# Changing an antibody Fv against a polymerase nucleotidyl transferase domain-containing protein

Target sequence: MHKLKEISQRKNERKAKLQASSESILIQLKSMGALKIVLFGSLAIGEVDVNSDLDLLVIMPSSRTGKEWMDIIYEKVERKIASDIIVYSLQEFQQKLPSSSFLQNIMQGKVLYEKTA

Starting Fv, numbered sequentially along each chain: VH: QVQLQQWGAGLLKPSETLSLTCAVYGVSLSGNFYYWIRQPPGKGLEWIGEINSRGSTYYNPSLKSRVTISVDTSKNQFSLKLSSVTAADTAVYYCARTDLERGLYALYALLIWGQGTMVTVSS VL: DIQMTQSPSSLSASVGDRVTITCRASQSIFDFLNWYQQKPGKAPKLLIYAASNLESGVPSRFSGSGSGTDFTLTISSLQPEDFATYYCQQYLTPPWTFGQGTKLEIK

The predicted pose of the binder on its target:
Amino acid sequence: MHKLKEISQRKNERKAKLQASSESILIQLKSMGALKIVLFGSLAIGEVDVNSDLDLLVIMPSSRTGKEWMDIIYEKVERKIASDIIVYSLQEFQQKLPSSSFLQNIMQGKVLYEKTA
Amino acid sequence: QVQLQQWGAGLLKPSETLSLTCAVYGVSLSGNFYYWIRQPPGKGLEWIGEINSRGSTYYNPSLKSRVTISVDTSKNQFSLKLSSVTAADTAVYYCARTDLERGLYALYALLIWGQGTMVTVSS
Amino acid sequence: DIQMTQSPSSLSASVGDRVTITCRASQSIFDFLNWYQQKPGKAPKLLIYAASNLESGVPSRFSGSGSGTDFTLTISSLQPEDFATYYCQQYLTPPWTFGQGTKLEIK
Repeated sequence: MHKLKEISQRKNERKAKLQASSESILIQLKSMGALKIVLFGSLAIGEVDVNSDLDLLVIMPSSRTGKEWMDIIYEKVERKIASDIIVYSLQEFQQKLPSSSFLQNIMQGKVLYEKTA
Repeated sequence: QVQLQQWGAGLLKPSETLSLTCAVYGVSLSGNFYYWIRQPPGKGLEWIGEINSRGSTYYNPSLKSRVTISVDTSKNQFSLKLSSVTAADTAVYYCARTDLERGLYALYALLIWGQGTMVTVSS
Repeated sequence: DIQMTQSPSSLSASVGDRVTITCRASQSIFDFLNWYQQKPGKAPKLLIYAASNLESGVPSRFSGSGSGTDFTLTISSLQPEDFATYYCQQYLTPPWTFGQGTKLEIK
């Protein structure tokens, strides 16, 4: 009884940290010109444990490649919790999405942001 | 205070190579992006290309076959070479830099510019 | 390449007037648009970024609006120091391209 209550409390604390970090990262990515941000993994499906990480797919403008954007994001974006950020340029994403079951599965996640035209 | 100062030969003959240098004062090259932009007399601005402190470049496709942008971190400088010039290359050439210390929005903003160099290609 | 078309090419106005300059992109650029001011013999100066955000130190009489393909720069009460050429610039897809400019002359 006592240990179940402690486990549930730690899970709730982890979930709150993931949500707060997600919001902070979202603000920074929007300021960099992110076109679309998708949450996937355990937080997206509500199955958070004490070791869960933040999993994001980020679609950036084609002004740079996804690799170049990933390097900038990992260098410049402040992250307070373990985060797995997958980055594509719009052109790369459009080119790969039709033939990638990996990307198709990620796109079943929660869209946190999509820039409107 | 961050400043850019540029120099190079201002008068060229057709087929020569334009060569300009931009020195960065007040900060190291790391952490920002560096650009060359040109403006023909009485006309608008044309983006030439970009370089970072690691030497990674991206060029305007219209000029790519003739353009080389280089960085020398030991001198805190970056440079432009444009080969096989013609009268159409007559312009004021600017070096410019982002100022990411102001925030991530500045990835797309050319906030710090050199003074400009008028380059004339004789007929 | 994304073409940027400004209108008008030149404009004469009096101190105190409200001035509007437009910029049209050949395809949607969302809000990836900067406005620059350039005075004779000087490098351009950033006024507006991301279509509507005022750069630090720029007077509040300047404002920007629009998204997609149609954008405007507005000067609410023209001042003598606003005599300049104004450029829009897209940054969605390289090459980054500029409008041809709008020359603003004070009567």

Every structure and binding outcome here is a computational prediction, not an experimental observation.

## The heavy-chain loops and light position 32

Problem: In the first step, is the binder improved by heavy Glu50Asp/Leu104His/Tyr108Thr?

Solution: It appears not; predicted binding worsens, and the starting design remains the incumbent. Heavy Glu50 normally forms a salt bridge with target Arg64. In CDR-H3, Leu104 rests against target Gln28, Met32 and Lys76, while Tyr108 lies against Met32 and Trp69 and hydrogen-bonds to the Met32 backbone. The variant cannot be placed reliably. Shorter or more polar side chains may weaken these contacts, but no single change can be blamed.

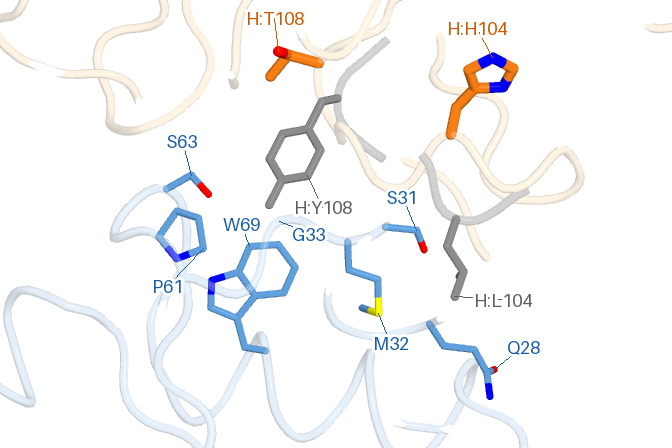
Heavy Tyr108Thr/Leu104His laid onto the earlier pose near target Gln28, Met32 and Trp69, with old side chains gray, new ones orange and target residues blue. Throughout, dashed lines are the polar contacts of just the one model drawn; the discussion ignores those that don't recur across predictions.

Problem: Imagine the incumbent with heavy Phe33Gln/Glu50Gln and light Phe32Asp. How would its affinity compare?

Solution: Predicted affinity is far lower. Heavy Phe33 in CDR-H1 contacts target Arg64 and Ile72, and light Phe32 in CDR-L1 covers target Gly33, Leu35, Pro61 and Lys115. Both rings give way to polar groups while heavy position 50 loses its charge. No dependable pose emerges, and the effects cannot be separated.

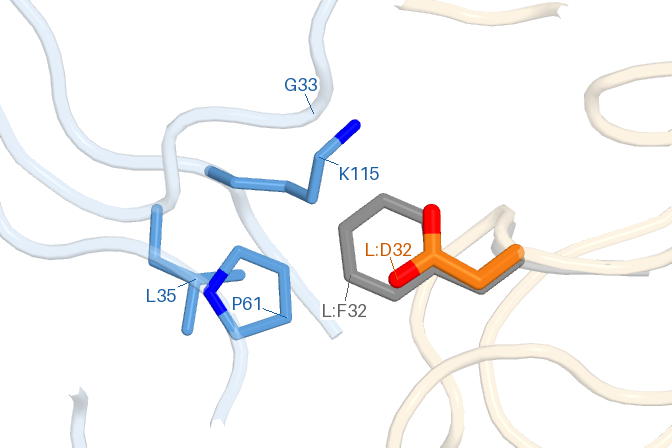
Light Phe32Asp laid onto the earlier pose beside target Gly33, Leu35, Pro61 and Lys115.

Problem: Is light Phe32Ala expected to enhance affinity, reduce it or be neutral?

Solution: It is predicted to reduce affinity sharply, leaving the binding pose uncertain. Alanine's methyl group probably cannot fill the space the ring occupies against target Leu35 and Pro61.

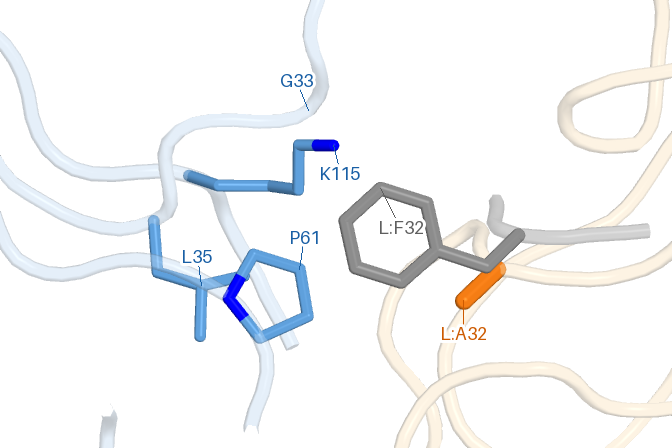
Light Phe32Ala with target Gly33, Leu35, Pro61 and Lys115.

Problem: Does heavy Glu50Leu earn a tag of better, worse or tie?

Solution: Far worse, by prediction, with no reliable pose. Leucine is similar in size to this CDR-H2 glutamate but cannot form a salt bridge with target Arg64, which suggests that the charge matters.

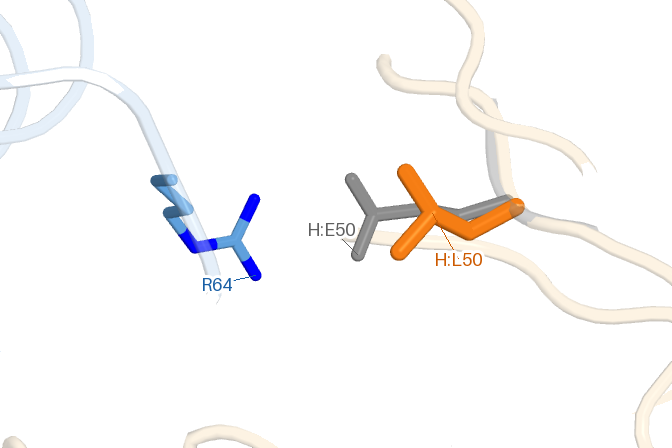
Heavy Glu50Leu laid onto the earlier pose beside target Arg64.

## CDR-L1 and the target's C-terminal tail

Problem: Is the binder improved by light Phe30Gln?

Solution: It appears not; modelled binding worsens greatly. The phenylalanine lies across target Leu35, on a strand, and the tail residues Lys115, Thr116 and Ala117. Flexible, polar glutamine yields no convincing complex, plausibly because it lacks that broad, flat surface.

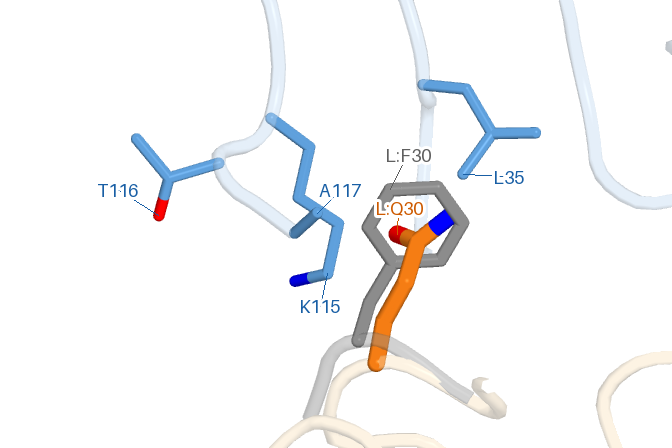
Light Phe30Gln with target Leu35, Lys115, Thr116 and Ala117.

Problem: Suppose the only difference from the incumbent is light Asp31Glu. How would affinity compare?

Solution: Computed affinity is much lower, and the pose is unresolved. The aspartate forms a salt bridge with target Lys115. Glutamate keeps the charge, so its extra length may be the difficulty.

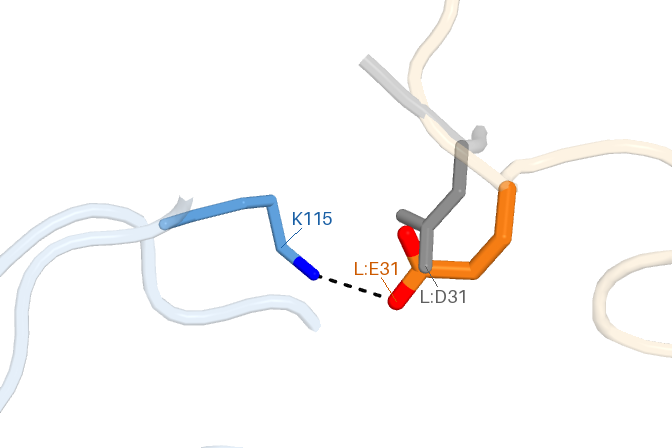
Light Asp31Glu with target Lys115.

Problem: Would you classify light Phe32Tyr as affinity-enhancing, affinity-reducing or neutral?

Solution: It is strongly affinity-reducing in the prediction, and the complex cannot be modelled with confidence. The added hydroxyl may lack room or a hydrogen-bond partner among target Gly33, Leu35 and Pro61.

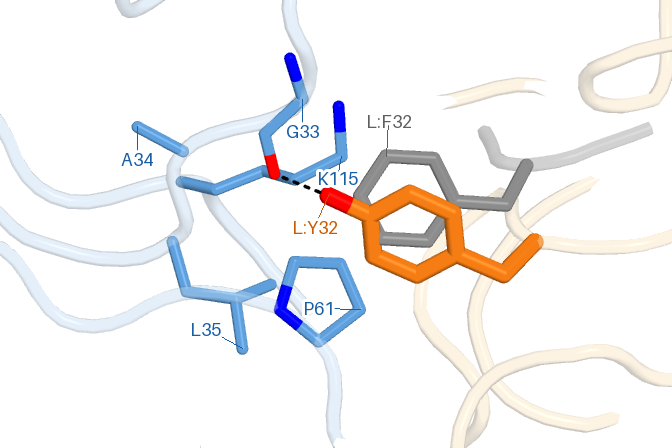
Light Phe32Tyr with target Gly33, Ala34, Leu35, Pro61 and Lys115.

Problem: Which tag suits light Phe30Tyr: better, worse or tie?

Solution: Better, as predicted, and this variant becomes the incumbent. Tyrosine keeps the ring's contacts with target Leu35, Lys115, Thr116 and Ala117. The tail may accommodate a hydroxyl readily, but no new contact explains the gain.

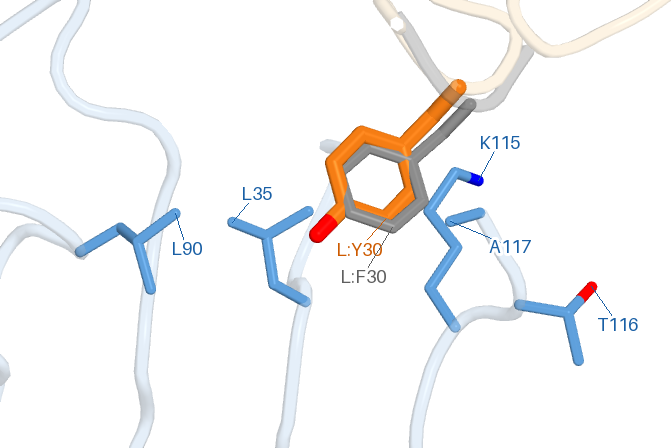
Light Phe30Tyr with target Leu35, Leu90, Lys115, Thr116 and Ala117.

## CDR-L3 and the other binding loops

Problem: Is the binder improved by light Thr93Tyr?

Solution: It appears not; predicted binding is far worse. This CDR-L3 threonine has no stable contact with the target, and the tyrosine variant has no trustworthy pose. The contacts do not explain the loss.

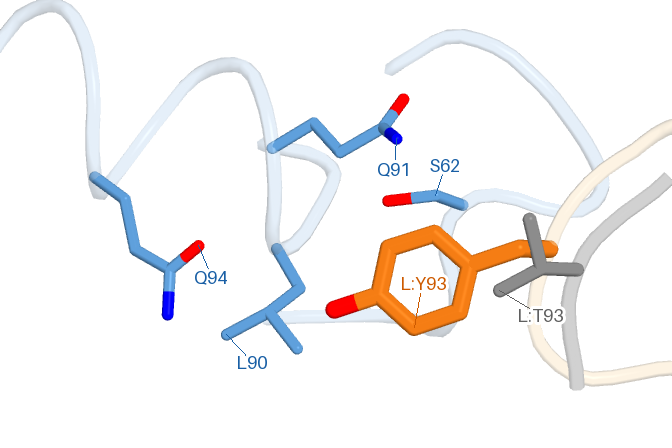
Light Thr93Tyr with target Ser62, Leu90, Gln91 and Gln94.

Problem: Picture the incumbent with heavy Phe33Val/Leu107Ile and light Tyr30Val. How would its affinity compare?

Solution: Expected affinity is far lower, with no settled pose. Small valines replace the rings facing target Arg64 and Ile72 on one side and the tail on the other. Isoleucine also reshapes the CDR-H3 side chain that meets target Met32, Trp69 and Ile72. Hydrophobicity alone seems insufficient, though the responsible change is unknown.

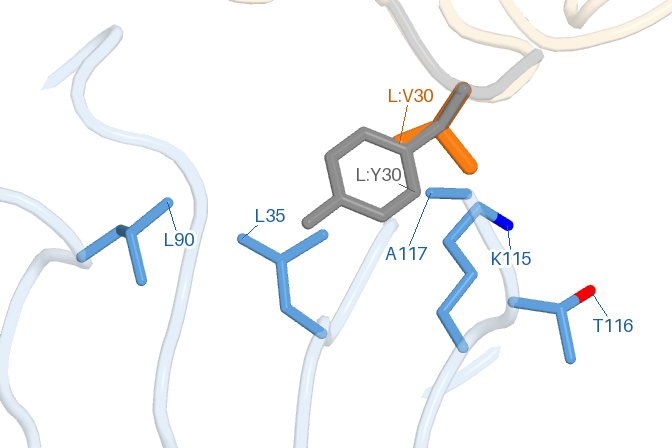
Light Tyr30Val laid onto the earlier pose near target Leu35, Lys115, Thr116 and Ala117.

Problem: Is heavy Arg54Lys/Ser56Asn with light Tyr30Val affinity-enhancing, affinity-reducing or neutral?

Solution: The prediction is heavily affinity-reducing, again without a reliable pose. In CDR-H2, Arg54 has no lasting target contact at this stage, and Ser56 only grazes target Glu68. Losing the light Tyr30 ring is the likeliest cause, although this step does not isolate it.

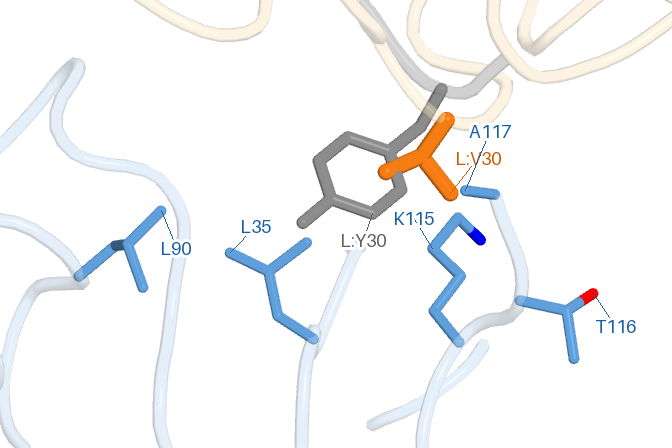
Light Tyr30Val with target Leu35, Lys115, Thr116 and Ala117.

Problem: Should heavy Ala106Met with light Thr93Tyr/Pro94Arg be tagged better, worse or tie?

Solution: Better, in the model, and all three changes join the incumbent. Light Pro94 simply rests on target Ser63. Arginine keeps that contact, hydrogen-bonds to the Ser63 backbone and forms a salt bridge with target Glu68 on a helix. Light Tyr93 now meets target Ser62 and Gln91, while light Leu92 gains contact with Pro61 and backbone hydrogen bonds with Ser62 and Ser63.

Heavy position 106 makes no consistent target contact before or after, and heavy Leu104 leaves target Gln28. Since Thr93Tyr alone fares badly, its effect seems to depend on its companions. Removing proline may let CDR-L3 settle against the target loop, but no single change can take the credit.

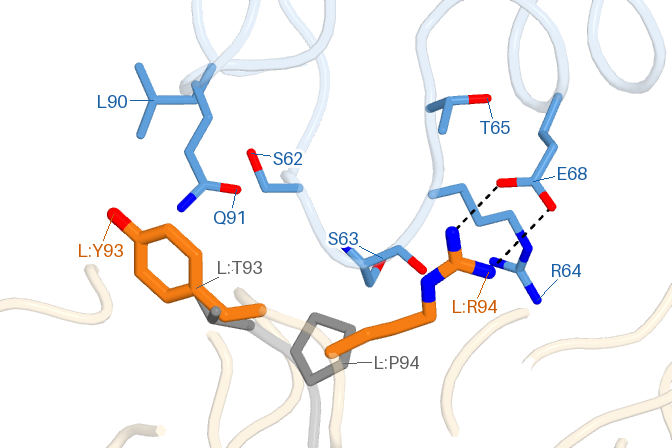
Light Pro94Arg/Thr93Tyr with target Ser62, Ser63, Arg64, Glu68 and Gln91.

Problem: Is the binder improved by light Leu92Met?

Solution: It appears so; predicted binding improves, and the change is carried forward. Methionine retains the target Pro61 contact and the backbone bonds to Ser62 and Ser63, and also reaches target Leu90, probably because it is longer and more flexible. Light Arg94 additionally settles against target Arg64.

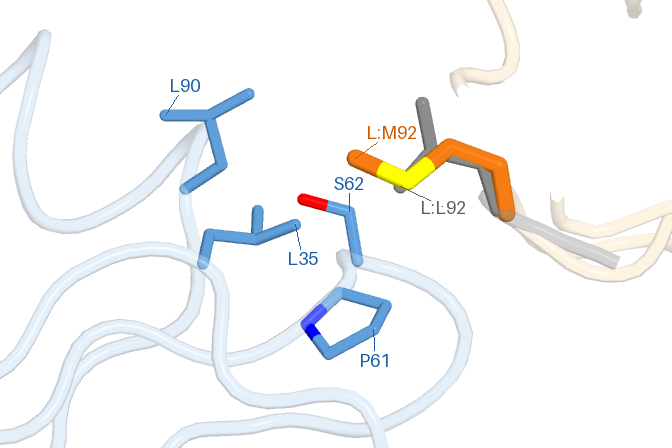
Light Leu92Met with target Leu35, Pro61, Ser62 and Leu90.

## Around the target's Pro61–Arg64 loop

Problem: Imagine a version differing from the incumbent only by heavy Phe33Ile. How would its affinity compare?

Solution: Predicted affinity is lower. Isoleucine loses target Ile72 and merely brushes Arg64. Heavy Tyr35 also loses its hydrogen bond to Arg64, and heavy Leu100 its contact with target Lys76. The ring's broad face seems to support neighbouring contacts as well as its own.

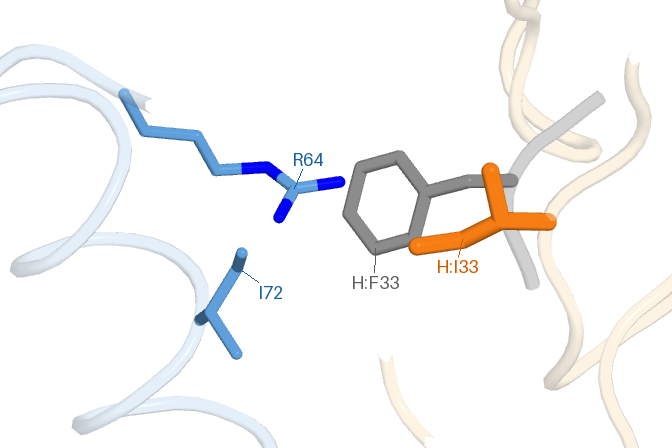
Heavy Phe33Ile with target Arg64 and Ile72.

Problem: Does light Tyr93Arg count as affinity-enhancing, affinity-reducing or neutral?

Solution: It is computed to be strongly affinity-reducing. Tyrosine sits against target Ser62 and Gln91, whereas arginine only skims Ser63 and Gln91. Light Met92 loses target Pro61 and Leu90, and a salt bridge between heavy Arg54 and target Glu75 disappears. A flexible, charged chain seems a poor substitute for the ring.

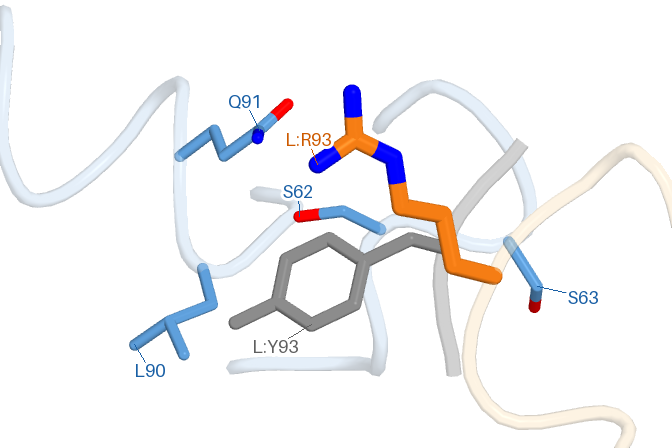
Light Tyr93Arg with target Ser62, Ser63, Leu90 and Gln91.

Problem: How would you tag light Tyr93Asn: better, worse or tie?

Solution: Worse, according to the prediction. The shorter asparagine misses target Gln91 and makes only glancing contact with Ser62 and Ser63. Light Met92 again loses target Leu90, suggesting that the tyrosine helps hold its neighbour in place.

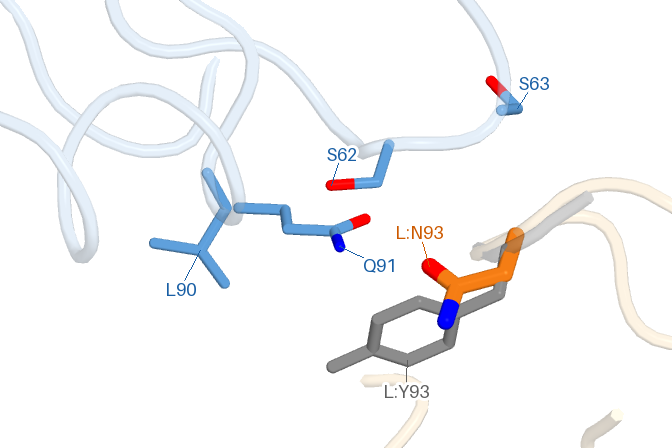
Light Tyr93Asn with target Ser62, Ser63, Leu90 and Gln91.

Problem: Is the binder improved by light Phe32Leu?

Solution: It appears not; predicted binding is about the same, so the incumbent stays. Leucine keeps target Pro61 but gives up Gly33, Leu35 and Lys115, and heavy Leu100 loses target Lys76. New contacts may compensate: heavy Leu107 meets target Ile72, light Asp31 presses against Lys115, and the light Tyr91 backbone hydrogen-bonds to Ser63. Nonpolar bulk may suffice here, though alanine and tyrosine were tried in an earlier background.

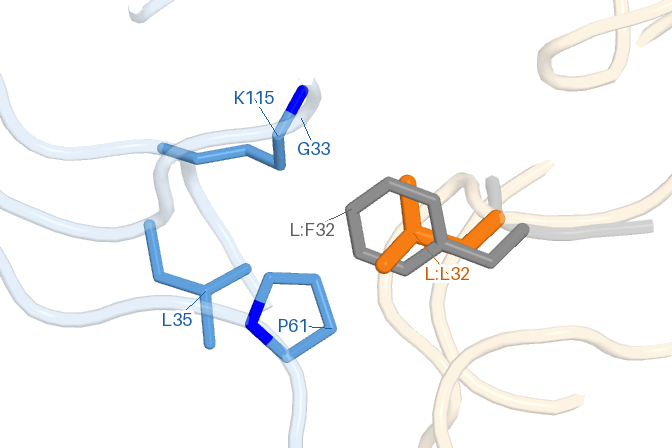
Light Phe32Leu with target Gly33, Leu35, Pro61 and Lys115.

## The whole interface

The best design carries heavy Ala106Met and light Phe30Tyr/Leu92Met/Thr93Tyr/Pro94Arg. It is predicted to bind far better than the start, with a confidently modelled interface.

Final sequence: VH: QVQLQQWGAGLLKPSETLSLTCAVYGVSLSGNFYYWIRQPPGKGLEWIGEINSRGSTYYNPSLKSRVTISVDTSKNQFSLKLSSVTAADTAVYYCARTDLERGLYMLYALLIWGQGTMVTVSS VL: DIQMTQSPSSLSASVGDRVTITCRASQSIYDFLNWYQQKPGKAPKLLIYAASNLESGVPSRFSGSGSGTDFTLTISSLQPEDFATYYCQQYMYRPWTFGQGTKLEIK

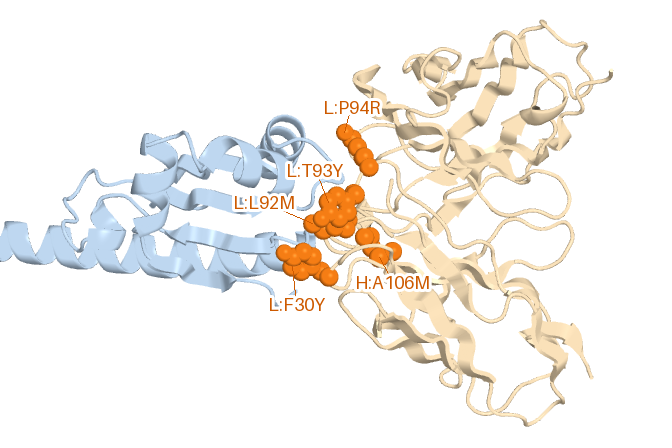
The final complex, with the target pale blue, the binder pale orange and side chains that differ from the start shown as orange spheres.

Against target Leu35 and the tail, the predictions favor an aromatic ring at light 30, preferably tyrosine, with aspartate at light 31 for Lys115. Light 32 suits a bulky nonpolar residue, phenylalanine or leucine, over target Pro61.

Along the target's Pro61–Arg64 loop, they favor light Met92, Tyr93 and Arg94 together, combining backbone hydrogen bonds with reach to Leu90, Gln91 and Glu68. Target Arg64 is best served by heavy Phe33 and the negative charge of heavy Glu50. Heavy Leu104, Leu107 and Tyr108 cover the patch around target Met32 and Trp69, although none is tested alone.

The predictions argue against replacing these rings with small or flexible polar side chains, putting leucine at heavy 50, lengthening light Asp31, adding a hydroxyl at light 32, or introducing light Tyr93 without its accompanying changes.